# Minibinder design against the PTS system glucose-specific EIIA component

The target was the PTS system glucose-specific EIIA component of Anaerobiospirillum thomasii, possibly a single domain of it.

Target sequence: MGFFDKLFNKDKQETNSEITLYSPVTGKVVAAAEIPDPTFADNILGPCVGIKPSEGVVYAPCDGKIEQIFRTAHAVTVVSKEGPEILIHVGINTVDLKGEGFQALVEEGAEVTVGTPLIKFDISLIESKGFNTVVPVVICNPTDFGDIRFNGVGPVAAKDALGSIARK

Starting binder: QESEEEKYIKRMAAKFKKVFRAQKRGPRFFRRFYKKMEKIMSKNDPKAPEKVKQLFLMFLDLYDIRDEKLLKEFQ

Modelled complex:
């Protein structure tokens, strides 16, 4: 086992250096600074983007496991099989709706794959109650990884690539 | 001697611990939350008290905790 075996193993390892994050909603990506909540806008919980939804379903952004579905079903955390821990929060201050307009489609501990439906939400109802429907998508453990990049603002379909997370 | 910032952060940490016990949440989410608070405190950041406040308020929001005494202490 000589020089070529080491070279080939090194090249093979380098080709698996990125983790793809998929969009959990269909809509329009906005920068974190546009989210009307300092906790998200200032990256206090971690690097994030917002997605202004055009469709009322949250899908799993990765293959992994549902860590938590919050009691009012307005937020969910997913732990990727590849390591990233993702918070998806539907709307701003929407916990105040007490679950009105939200329906969990999975249970805590469920195994999921990219595109598994997680939450159904009623955009029209939520907005009629005076709430912003922007969906922050947060990487909660950024120090476990290298560079984290979001693909940029503009239209996105659910299950399309949203960004990439470099391994250390 | 402790700075006023350190005293504030210790009071906030005690409140987090109390709320966490009451909510019976899994240790993974609490540890992530607590790690972020510790990271804010370990940086020489003049905005650390405000960032800790925002993190705690987000925790209360996510778990639908409406304890008026706790909310009043952060206003």

All structures and binding effects described here came from computation, and none was measured.

## Binder helices 2 and 3 and the loop beyond

Predicted affinity following p.Met58Val turned out lower, so the starting design remained the template. Neither it nor the mutant could be placed reliably on the target, which left no contacts to compare. Valine is shorter than methionine and less suited to a helix, and either property may have mattered in helix 3.

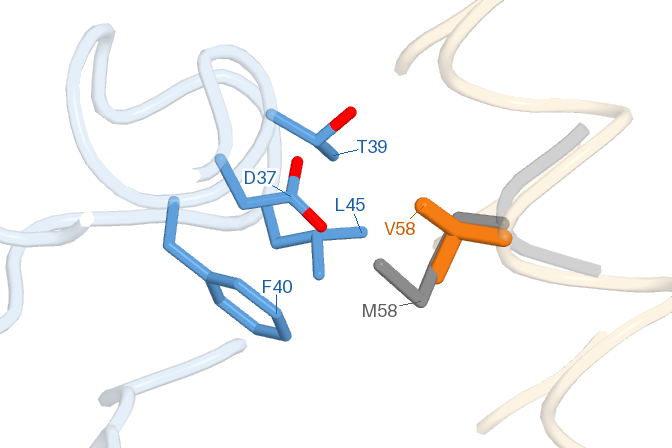
Close-up of p.Met58Val, with the old side chain gray, the new one orange, and target residues Asp37, Thr39, Phe40 and Leu45 blue. Dashes in these pictures mark polar contacts in a single prediction; only those that persist from model to model count as bonds in the text.

The prediction for p.Asp64His placed it about level with the template. In the mutant, this loop histidine lay against target Thr72 and Val95, whereas the aspartate's position had been uncertain. The ring offered a surface for packing but brought no clear advantage, and Asp64 stayed.

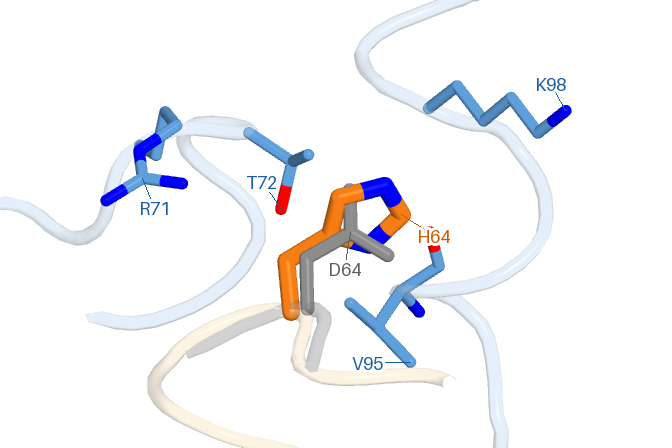
Close-up of p.Asp64His with target Arg71, Thr72, Val95 and Lys98.

Grafting p.Arg66Lys onto the template left its modelled grip essentially unchanged, and the substitution was not kept. The binding arrangement was unresolved with either residue. Both carry a positive charge on a long side chain, which may explain why this loop tolerated the exchange.

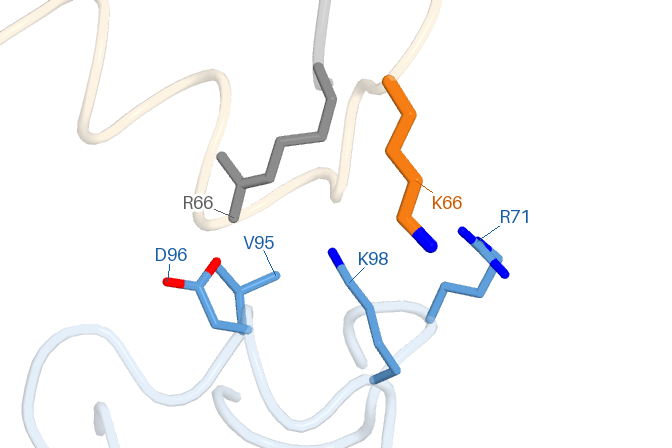
Close-up of p.Arg66Lys with target Arg71, Val95, Asp96 and Lys98.

As a result of p.Arg32Pro, predicted affinity decreased, and Arg32 was retained. No dependable contacts were available before or after. Proline removed a positive charge and the backbone NH that a helix uses for hydrogen bonding, so it may have disturbed helix 2 as well as changing its surface.

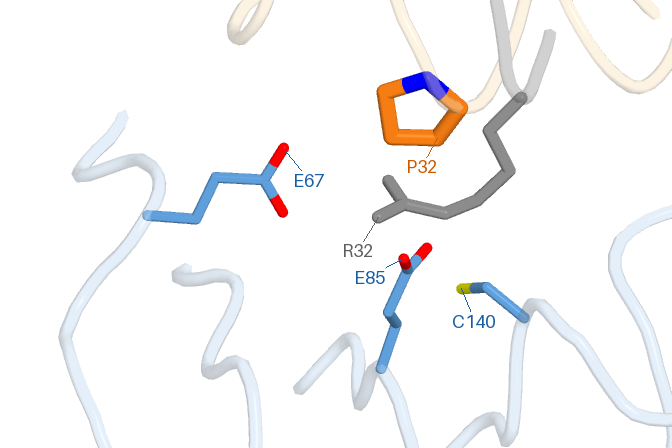
Close-up of p.Arg32Pro with target Glu67, Glu85 and Cys140.

The p.Leu55Trp mutant had lower computed affinity than the template and was dropped. Its placement on the target was just as uncertain. Tryptophan preserved the hydrophobic character of this helix 3 position, but its broad, rigid ring may have been harder to accommodate than leucine.

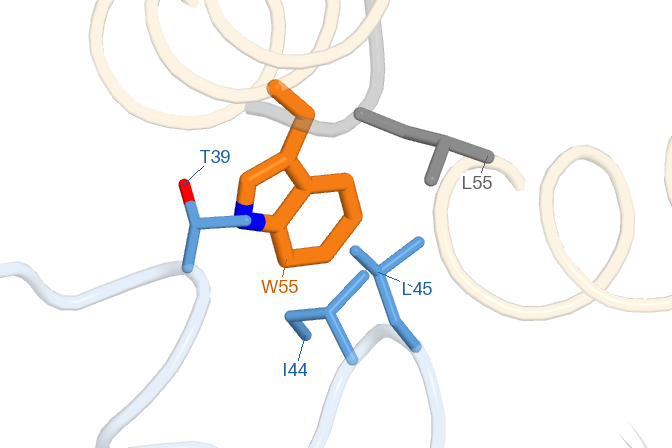
Close-up of p.Leu55Trp with target Thr39, Ile44 and Leu45.

Swapping in p.Leu55Pro gave a weaker predicted binder, again without a trustworthy model of the complex. Proline shortened the side chain and could have kinked helix 3. Together, the tryptophan and proline results suggested that the position suited a medium-sized, helix-friendly hydrophobic residue, and Leu55 stayed.

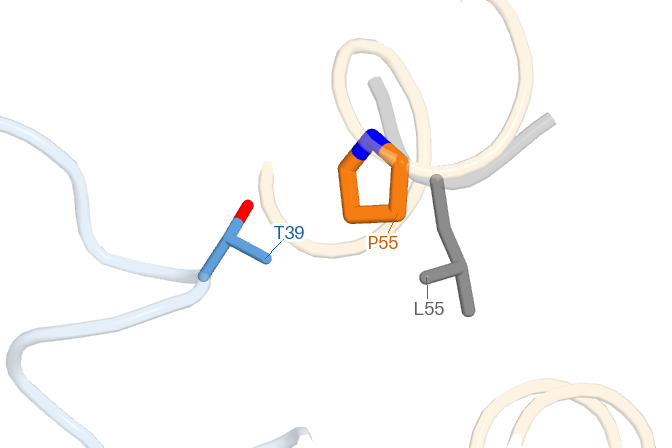
Close-up of p.Leu55Pro with target Thr39, showing the old binder laid onto the new pose.

Computed affinity following p.Tyr63Asn turned out about the same, and the template kept its tyrosine. The substitution replaced an aromatic ring in helix 3 with a small, neutral amide. With neither complex well defined, the tie said little about what the ring could contribute in a settled interface.

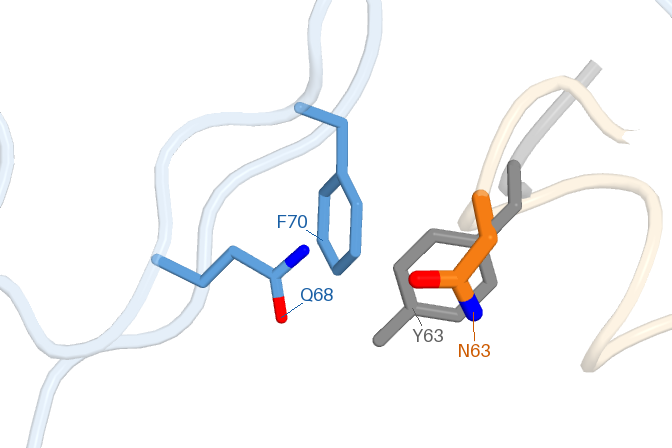
Close-up of p.Tyr63Asn with target Gln68 and Phe70.

Modelling put p.Arg28Tyr roughly level with the template, so it was not carried forward. An aromatic side chain replaced a positive one at the start of helix 2, and the binder still found no convincing position on the target. There were no contacts to explain the tolerance.

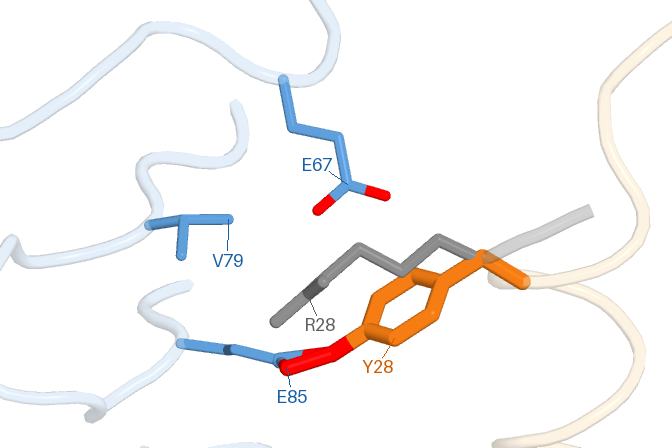
Close-up of p.Arg28Tyr with target Glu67, Val79 and Glu85.

Introducing p.Leu62Asn loosened the binder's predicted grip, and the starting design remained the template. Contacts could not be assigned to either residue. Asparagine is close to leucine in size but polar and less favorable in helices, so the loss may have reflected poorer hydrophobic packing or a less stable helix 3.

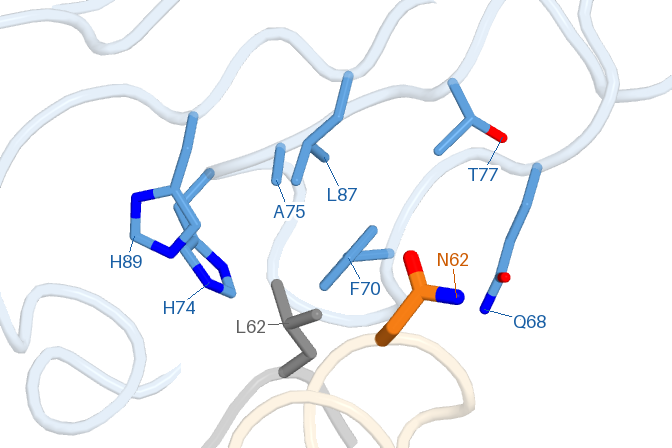
Close-up of p.Leu62Asn with target Gln68, Phe70, His74, Ala75, Thr77, Leu87 and His89.

## Around target Thr39, Glu67 and Gln68

With p.Gln54Ser, predicted affinity increased, and this mutant became the template. Gln54 had had no reliable placement against the target, whereas Ser54 formed a hydrogen bond through its backbone to target Thr39. The shorter side chain plausibly let helix 3 approach closely enough for its main chain to take part.

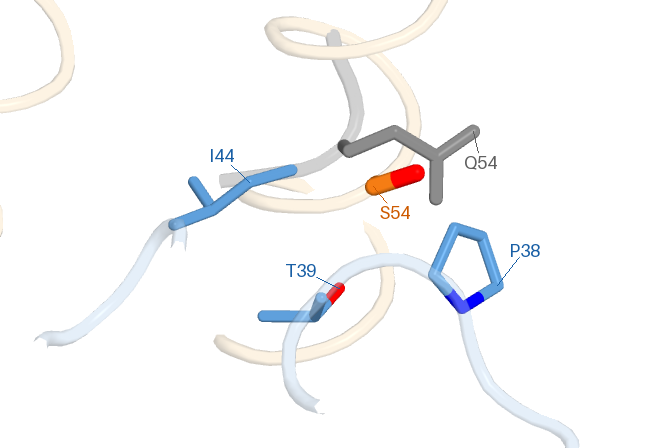
Close-up of p.Gln54Ser with target Pro38, Thr39 and Ile44.

The p.Pro27Ser mutant exceeded the template in computed affinity and replaced it, carrying Ser54 along. Pro27, in the loop leading into helix 2, had only grazed target Glu67. Serine hydrogen-bonded to both Glu67 and Gln68 on that target strand. It brought hydrogen-bond donors that proline lacks, a likely reason it suited this polar patch.

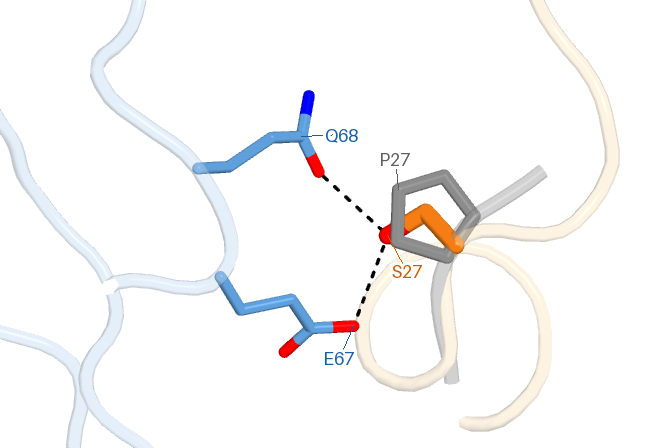
Close-up of p.Pro27Ser with target Glu67 and Gln68.

Swapping in p.Ser54Glu made the binder weaker in the prediction. In the template, Ser54 bonded through its backbone to target Thr39, while its hydroxyl engaged that residue's backbone and side chain. Glutamate kept the bond from its own backbone and packed against target Pro38, but gave up the hydroxyl's bonds and put a negative charge near target Asp37. Binder Ser27 also lost its bond to target Glu67.

Serine had now outperformed both glutamine and glutamate, which suggested that a short hydroxyl-bearing side chain fitted best here, with charge repulsion a possible extra cost for glutamate. Ser54 was retained.

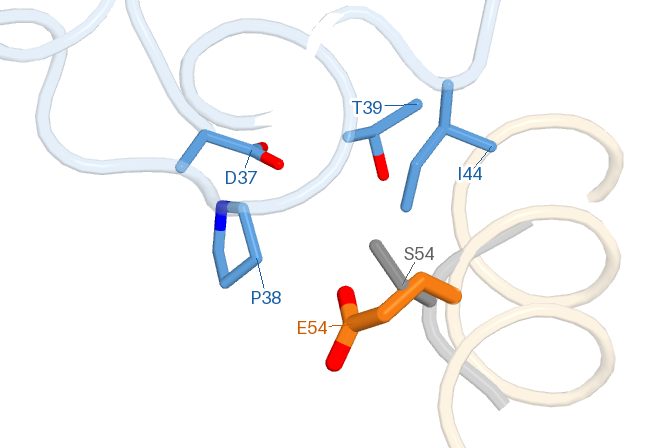
Close-up of p.Ser54Glu with target Asp37, Pro38, Thr39 and Ile44.

Predicted affinity following p.Arg25Asp turned out far higher, and Asp25 joined Ser27 and Ser54 in the template. The arginine in this loop had made no consistent contact with the target. Aspartate hydrogen-bonded to target Gln68, whose amide is a natural donor for a carboxylate.

Other contacts disappeared: the bond from binder Ser27 to target Glu67, a salt bridge from binder Arg32 to target Asp144, and the packing of binder Asp64 on target Thr72. The new bond alone hardly explained so large a gain. The scattered changes suggested that the binder had settled somewhat differently on the target.

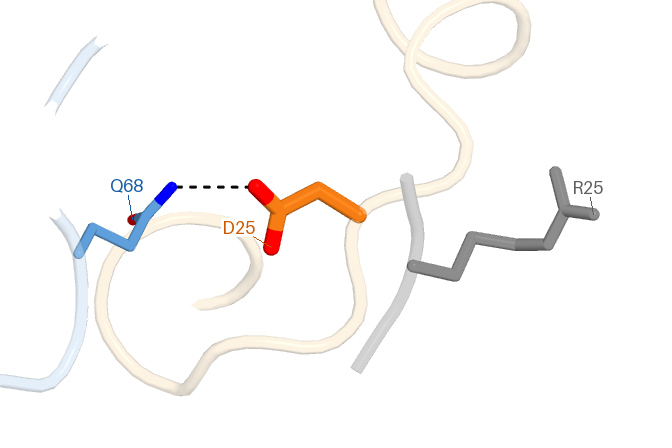
Close-up of p.Arg25Asp with target Gln68.

## Around target Glu85 and Phe70

The calculation placed p.Arg32His below the template, and it was set aside. From helix 2, Arg32 had formed a salt bridge with target Glu85 and lain along target Cys140 and Asn141. Histidine managed a hydrogen bond to Glu85 but lost both the salt bridge and the packing. Like proline earlier, it lacked arginine's reach and dependable positive charge, which probably mattered beside this acidic residue.

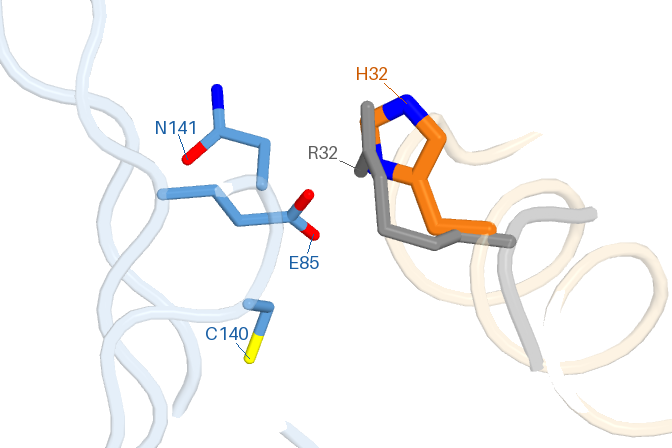
Close-up of p.Arg32His with target Glu85, Cys140 and Asn141.

Grafting p.Tyr63Glu onto the template loosened its modelled grip, so Tyr63 stayed. Tyrosine had hydrogen-bonded to target Gln68 and packed against target Phe70, while glutamate preserved only the hydrogen bond. Elsewhere, binder Phe30 gained packing on Phe70 and binder Asp64 on target Thr72, but binder Asp25 lost its bond to Gln68 and binder Arg28 no longer packed on target Glu85.

Asparagine had also removed the ring, with no evident cost, though in a template with no settled placement. The ring may therefore have mattered only once the interface was established, or the added negative charge may have been the problem.

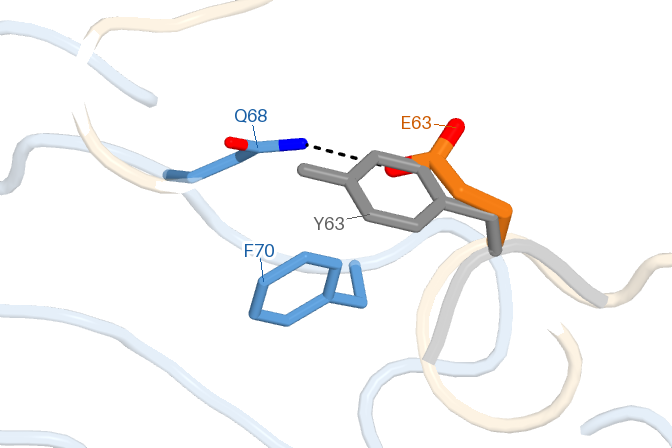
Close-up of p.Tyr63Glu with target Gln68 and Phe70.

## The interface as a whole

The best design was p.Arg25Asp/p.Pro27Ser/p.Gln54Ser. It was predicted to bind far better than the starting design, and its interface was modelled with confidence.

Final binder: QESEEEKYIKRMAAKFKKVFRAQKDGSRFFRRFYKKMEKIMSKNDPKAPEKVKSLFLMFLDLYDIRDEKLLKEFQ

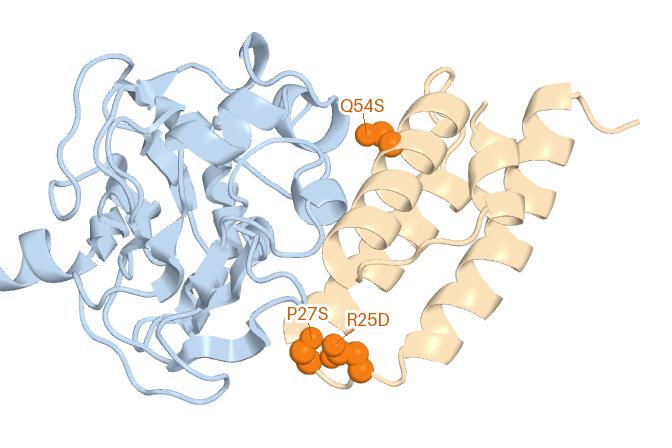
The whole final complex, with the target pale blue, the binder pale orange, and the side chains that differ from the start as orange spheres.

The predictions favored a hydrophobic center supplied by helices 2 and 3. Binder Phe29 packed against target Phe70, Thr77, Leu87 and Cys140, with binder Leu62 and Tyr63 also resting on Phe70. Binder Met58 covered target Thr39 and Phe40, Leu55 met target Ile44 and Leu45, and Phe33 also lay on Leu45. Leucine at 55 and 62 and methionine at 58 were preferred to the alternatives tried, although those comparisons preceded a reliable model of the complex.

Around that center, the predictions favored short polar side chains: serine at binder position 54 for target Thr39, and aspartate at 25 and serine at 27 for target Gln68, which Tyr63 also engaged. Target Glu85 formed salt bridges with binder Arg28 and Arg32, and the case for arginine was clearer at 32.

Further modelled contacts joined binder Lys36 to target Leu45, Lys51 to Ile44, and Asp61 to His74 and His89; like Phe29 and Phe33, these positions went untested. Binder Asp64 paired with target Arg71, and binder Arg66 with target Asp96 despite sitting near the positive Lys98. The early ties at 28, 64 and 66 did not establish that these salt bridges were dispensable.

On the predicted evidence, a binder for this target should avoid proline at 27, 32 and 55, histidine at 32, tryptophan at 55, valine at 58 and asparagine at 62. The predictions also disfavored glutamate at 63, where tyrosine served both Gln68 and Phe70, and long side chains at 54, where an acidic one came close to target Asp37.